# Designing a minibinder for a Dactylonectria thioesterase superfamily protein

The target is a thioesterase superfamily protein from Dactylonectria.

Target sequence: MESPNDDLQYFSRIPWCRAHLEEPGAITTVSPSCKAKDTAEDELFARTLRTTNTIRAFVAIYRLPESPQQEIIRDFKYLISLQQGLSGYPGVCHGGIVATVLDEVLGIPFLFNQMHNNLLDGAHMTGELTVKYLRPVPLRCSLLCRVSIVRSEGRKYFVNGHIEDENGDVLAKGESIYISLKPKL

Starting binder: VDESLVFVYNAKGDLLAIYLFEDGNLVLSQRKPPSWLYDYFARLYSDADVITIIFPDDDGSDDDFRALVASLSIYLRALYRFRRRRRRR

Predicted structure:
């Protein structure tokens, strides 16, 4: 069962989500990981988990800096709709799916930067991911993820984020280290 | 994939919004962009058809933009289906 091609419209019908989509200057876009590729890249988020009963809709929200080719985009938001097919306990998102979502939203910033600049070129692979489960993550709802590239040390990039509900209560946190496979010149 | 990149201006020439449609579906939206983003997005999506919309008065309301997007979605989905039928013949 496939998800309709309406992710932005889906969230625009939910007032608290629409407020994030319509922030002046913010770019909102369907997540690149939700686009199926001929190479089978992104099959997990573009096909396996992209159904009306799993991840119904998934968009990214970010702002370009004044000099996008000279500055890294550090701060990202995501709206994600989690449905009943993702249950661990009834009505609660499976903890493995929570970790999978966090891994995805923490890694997408490199793709968006690569669209706009050469500062984060090359593959970046997860070196570490720590997940803290603070409250049950509900299903049949929309949630907000906030993600930041916090700092870098050589080839290591530290990316942190969390999942919060519509009231701003933090449900889960992710702390990650990504390793650039492209040597610094 | 049929990309349509939409720029919305007021009558004074101020850029009010940028939208990207793929196969008639809205996939990117930006309200109140900086004006320099016109050239930037035109280059980034250079294969897209470009559509310019001009509001005849000032900036338009949030409802005006929502109505515009709804109308564009209907129009571009119809255009996409028409082009696919022609390509199959």
């Amino acid at each position: 069962m496939e998800s309709p091609n309406d992710d932005l419209q889906y969230f625009s019908r939910i007032p608290w989500c629409r407020a994030h989509l319509e922030e002046p200057g913010a770019i909102t876009t369907v997540s690149p990981s939700c686009k199926a590729k001929d190479t089978a890249e992104d099959e997990l988020f573009a096909r396996t988990l992209r159904t009306t009963n799993t991840i119904r809709a998934f968009v990214a929200i970010y702002r370009l800096p004044e000099s996008p080719q000279q500055e890294i985009i550090r701060d990202f938001k995501y709206l994600i709709s989690l449905q009943q097919g993702l249950s661990g306990y009834p009505g609660v998102c499976h903890g493995g799916i929570v970790a999978t979502v966090l891994d995805e939203v923490l890694g997408i910033p490199f793709l968006f930067n690569q669209m706009h600049n050469n500062l984060l070129d090359g593959a970046h692979m997860t070196g570490e991911l720590t997940v803290k489960y603070l409250r049950p993550v509900p299903l049949r709802c929309s949630l907000l993820c906030r993600v930041s590239i916090v700092r870098s040390e050589g080839r290591k990039y530290f990316v942190n984020g969390h999942i919060e509900d519509e009231n701003g209560d933090v449900l889960a946190k992710g702390e990650s280290i990504y390793i650039s496979l492209k040597p610094k010149l | 994939v049929d990309e349509s990149l939409v720029f919305v201006y007021n009558a004074k020439g101020d850029l009010l919004a940028i939208y990207l449609f793929e196969d008639g579906n809205l996939v990117l939206s930006q309200r109140k962009p900086p004006s320099w983003l016109y050239d930037y997005f035109a280059r980034l999506y250079s294969d897209a058809d470009v559509i310019t919309i001009i509001f005849p008065d000032d900036d338009g309301s949030d409802d005006d933009f929502r109505a515009l997007v709804a109308s564009l979605s209907i129009y571009l989905r119809a255009l996409y289906r028409f082009r696919r039928r022609r390509r199959r013949r």

Every structure and effect on binding described here comes from computation, not from experiment.

## L37M

Problem: What does L37M do in the binder's first helix?

Solution: Predicted binding is far stronger. Leucine only grazes target L64, whereas methionine packs against it, so the longer, flexible side chain may fit better in this setting. This mutant becomes the baseline.

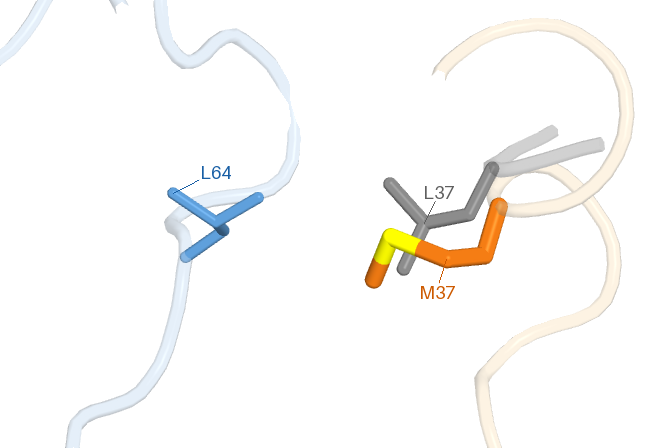
L37M beside target L64, with the old side chain gray, the new one orange and the target blue. The close-ups each come from a single predicted structure, whose polar contacts are dashed; the text follows the consensus of the predictions, so the two can differ.

## L28I

Problem: Does L28I, an exchange of isomers in the binder's third strand, matter?

Solution: The mutant underperforms badly in silico. Leucine rests against target I27 and T29, while isoleucine only skims them. The binder shifts, and its L26 loses target Q9. Equal hydrophobicity apparently cannot make up for a different shape, and the baseline stays.

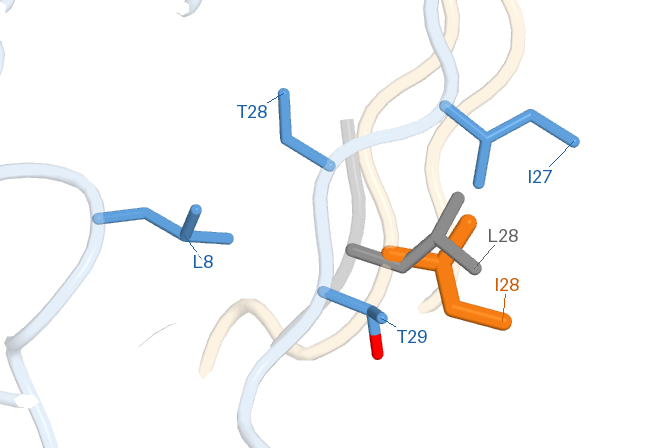
L28I with target L8, I27, T28 and T29.

## N25G, S29Q, Q30V and M37L

Problem: What if the strand replacements N25G, S29Q and Q30V accompany the reversal M37L?

Solution: Predicted binding is about the same, so the baseline holds. Glycine gives up a hydrogen bond to target N5, and valine one to the backbone of target G25. Binder position 29 keeps its backbone bonds to target T28. Leucine again hardly reaches target L64, so the other replacements may offset losing methionine.

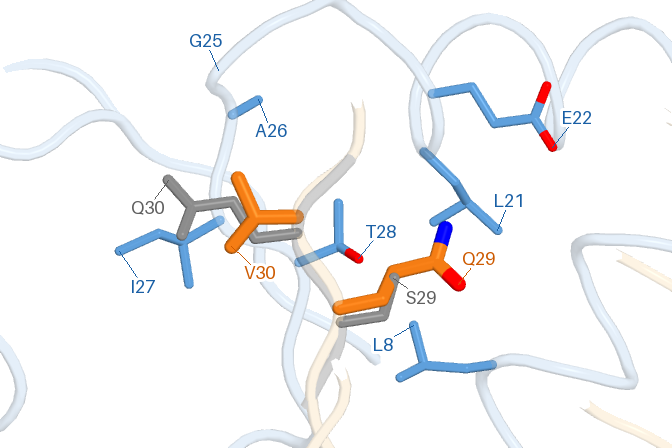
S29Q and Q30V near target G25, I27 and T28.

## L28T, Q30V, Y40H and F65L

Problem: How do L28T and Q30V in the strand fare with Y40H and F65L in the helices?

Solution: The set outperforms in silico and becomes the baseline. Threonine adds a hydrogen bond to target T29 and leaves target I27, which binder M37 now contacts. Valine keeps the packing against target G25 and I27. Histidine retains tyrosine's hydrogen bond to target H116 but sheds target L64 and P68. Binder position 65 has no lasting contact either way. No single replacement can take the credit.

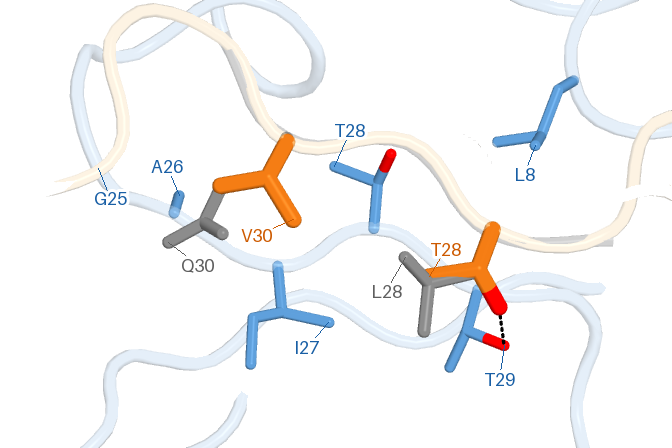
L28T and Q30V along target G25 to T29.

## N25L, V27I, K32P and R66K

Problem: What follows from N25L and V27I in the strand, K32P in the next loop and R66K in the second helix?

Solution: Predicted binding is much weaker, and the mutant is dropped. Leucine gains packing against target N5, and isoleucine preserves valine's contacts. However, lysine loses arginine's salt bridge to target E22, and proline takes over from binder R31 in backbone bonding to target G25. Either change could contribute.

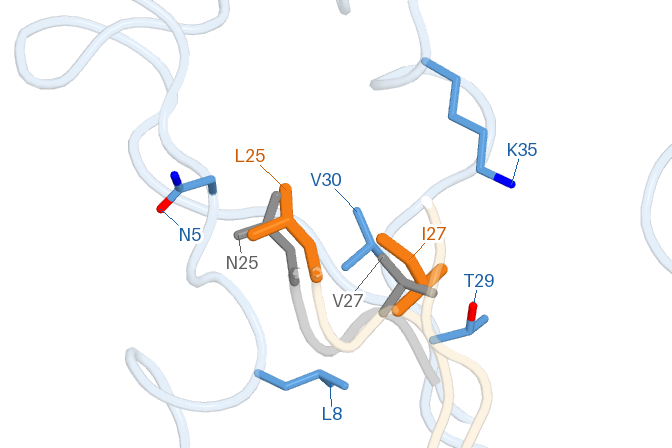
V27I and N25L near target N5, T29 and V30.

## N25E, T28L, S29Q and D62N

Problem: Where do N25E, T28L and S29Q in the strand lead when joined by D62N in the second helix?

Solution: They are computed to be unfavorable and are not kept. Glutamate packs against target N5, glutamine bonds to the backbone of target L21, and asparagine bonds to target E22. Leucine regains target I27 as binder M37 loses it, and forfeits the hydrogen bond to target T29. New hydrogen bonds do not guarantee a net gain.

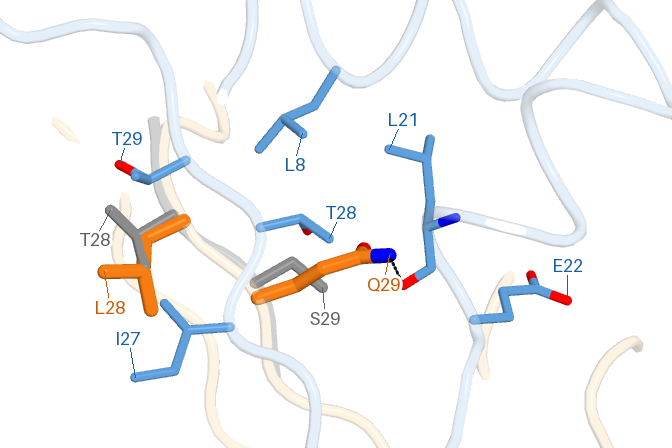
S29Q and T28L near target L21, I27, T28 and T29.

## D62N

Problem: What does D62N do alone?

Solution: It underperforms in silico, so aspartate stays. The replacement turns a close approach between two negative charges, binder D62 and target E22, into a hydrogen bond with packing. That looks like better chemistry, and the contacts do not explain the result.

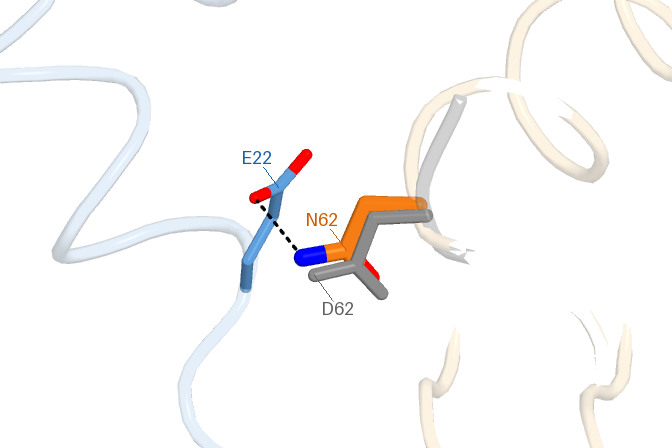
D62N beside target E22.

## R31F

Problem: How does R31F, an aromatic replacement at the end of the third strand, compare?

Solution: It is computed to be roughly neutral, leaving the baseline in place. Phenylalanine loses the salt bridge to target E22 but still lies against that residue. Its backbone keeps the bond to target G25 and adds one to target A26. The charge appears dispensable here.

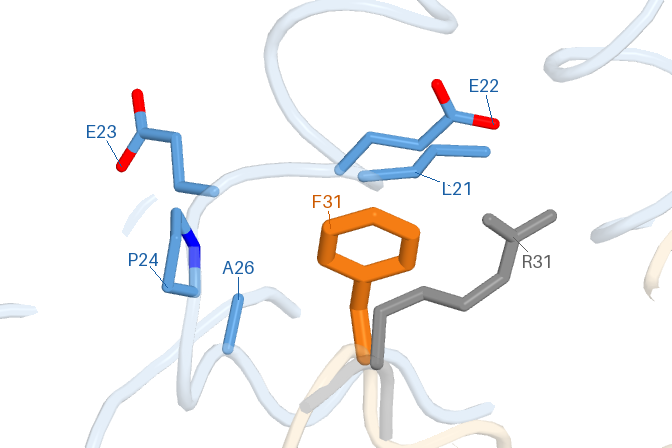
R31F near target E22, P24 and A26.

## S29D, R31P, H40N and D62E

Problem: What comes of combining S29D and R31P in the strand with H40N and D62E in the helices?

Solution: The combination is computed to be highly unfavorable and is discarded. Backbone bonds to target T28 and G25 survive, but proline cannot form the salt bridge to target E22, and glutamate leaves a like charge near that residue. Asparagine loses both bonding and packing with target H116. These losses are plausible causes, though none is isolated.

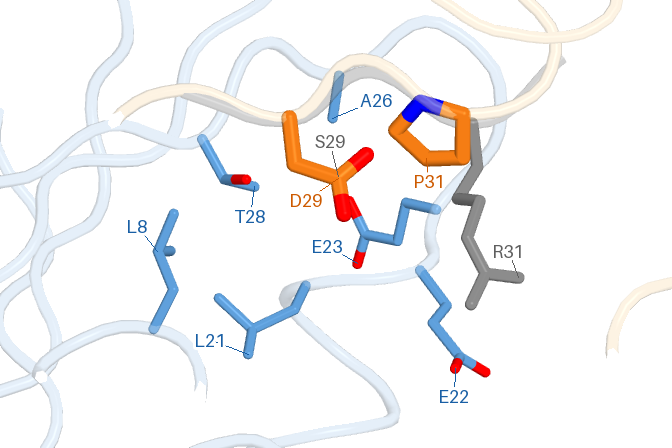
R31P and S29D near target E22, A26 and T28.

## W36Y, M37L, H40Y and D62P

Problem: How does the binder respond to the helix replacements W36Y, M37L, H40Y and D62P?

Solution: It performs much like the baseline in silico and is not adopted. Binder Y36 trades packing against target L64 for a bond to its backbone and contact with target P65 and E66. Binder Y40 leaves target H116 for L64, and proline removes the charge near target E22. Leucine now reaches target I27 and L64, suggesting that methionine's advantage depends on its neighbors.

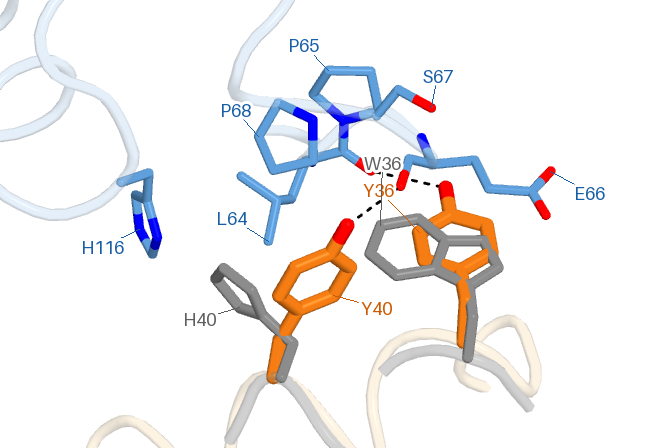
H40Y and W36Y near target L64, P65, E66 and H116.

## S35E

Problem: Does S35E, adding a negative charge to the first helix, make a difference?

Solution: Predicted binding hardly changes. Neither side chain makes lasting contact with the target, which probably explains the indifference. Serine stays.

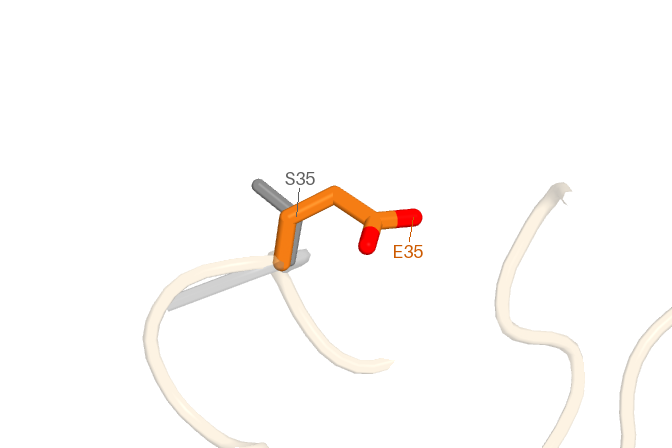
S35E, with no target residue close enough to draw.

## S29E, V30L, K32G and H40Y

Problem: What happens with S29E, V30L, K32G and H40Y, spanning strand, loop and first helix?

Solution: Predicted binding is weaker, so the baseline stands. Leucine adds contact with target A26, and tyrosine with target L64 and P68. Against that, glutamate brings a negative charge near target E22, glycine loses the packing against target P24, and binder M37 loses target I27. These costs may outweigh the added contact.

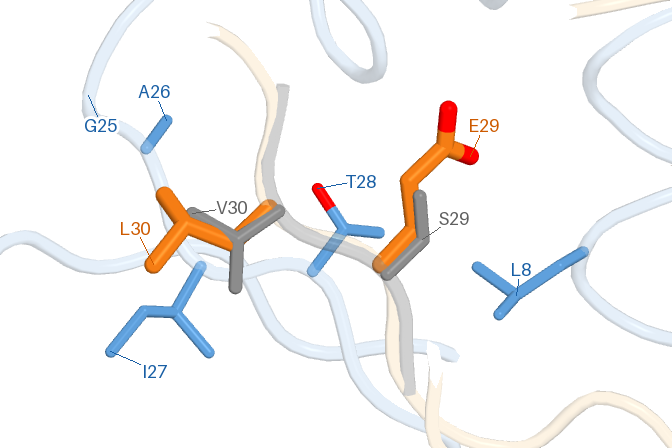
S29E and V30L along target G25 to T28.

## D63E

Problem: What does D63E, a longer acid in the second helix, do?

Solution: The computed effect is negligible, and aspartate remains. The charge is conserved, and neither residue steadily engages the target.

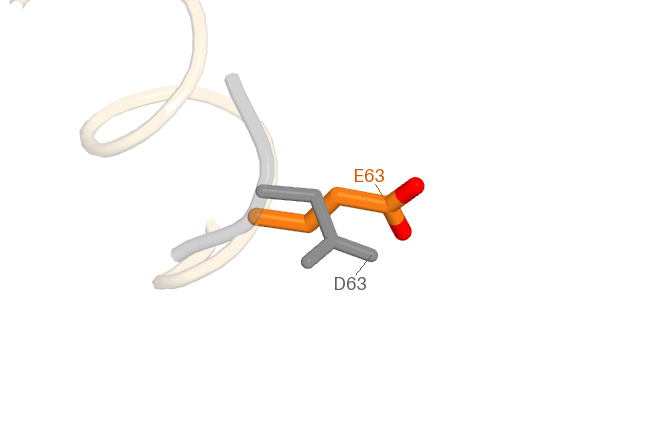
D63E, with no target residue within drawing range.

## E22F, L44E, R66K and S73P

Problem: How does E22F in the binder's second strand fare with L44E, R66K and S73P in its helices?

Solution: The mutant underperforms in silico and is set aside. Phenylalanine reduces a salt bridge with target K35 to simple packing, and glutamate gives up leucine's hydrophobic contact with target M115. Lysine loses the bridge to target E22 while staying near the positive target R18. Proline makes no steady contact and might strain its helix. Any of these could contribute.

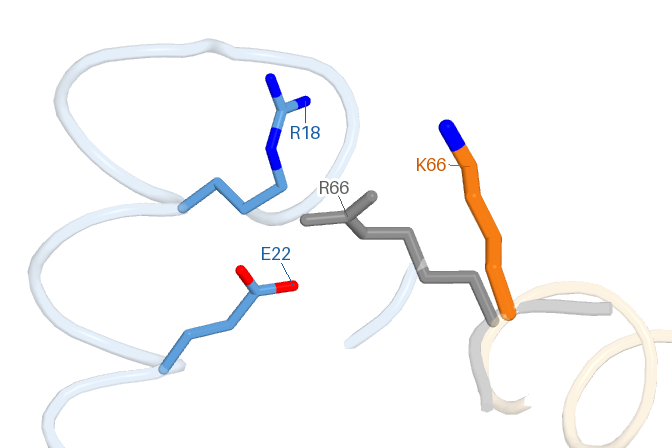
R66K with target R18 and E22.

## R31K

Problem: What is the effect of R31K, one basic residue for another in the third strand?

Solution: The mutant is about level with the baseline in silico, so arginine stays. Lysine reproduces the salt bridge and packing with target E22, along with the backbone bond to target G25, which likely makes it an adequate substitute.

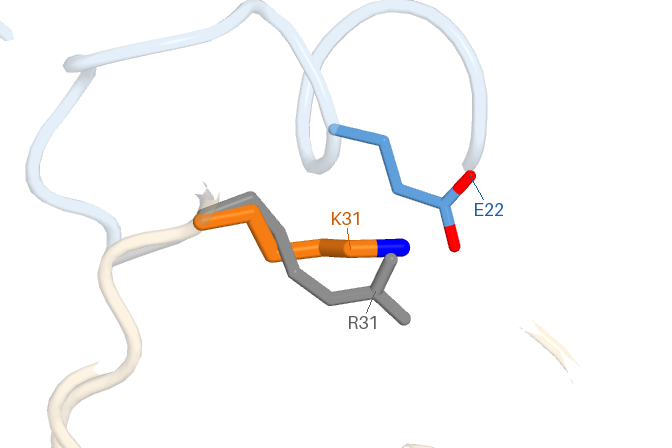
R31K beside target E22.

## What this target wants from a binder

The best design carries L28T, Q30V, L37M, Y40H and F65L, and its predicted binding is far stronger than that of the starting binder.

Final binder: VDESLVFVYNAKGDLLAIYLFEDGNLVTSVRKPPSWMYDHFARLYSDADVITIIFPDDDGSDDDLRALVASLSIYLRALYRFRRRRRRR

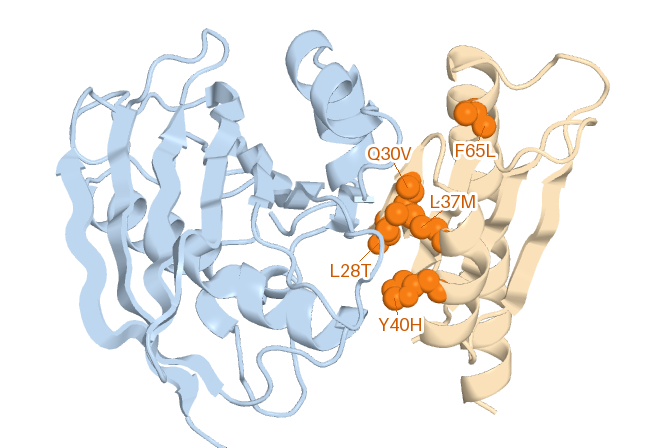
The final complex, with the target pale blue, the binder pale orange and side chains that differ from the start as orange spheres.

The predictions favor a binder strand whose backbone at positions 27, 29 and 31 pairs with target V30, T28 and G25. Binder position 28 is sensitive to shape: threonine belongs to the best combination and leucine is workable, but isoleucine is one to avoid. Binder position 31 accepts arginine, lysine or phenylalanine.

Hydrophobic side chains flank this pairing in the model. Binder L26 meets target L8, binder V30, M37 and F41 cover target I27, binder W36 and M37 meet target L64, and binder L44 meets target M115. Methionine at 37 gives the only gain traced to one replacement, although leucine keeps pace in some combinations. Histidine at binder position 40 supplies a hydrogen bond to target H116.

The predictions also favor keeping binder E22 and R66 opposite target K35 and E22, though the evidence comes from combined replacements. They disfavor D62N despite its appealing hydrogen bond. Less certainly, they caution against an acid at binder position 29 or 44 and proline at 31 or 32, each seen only in mixed sets with weaker predicted binding.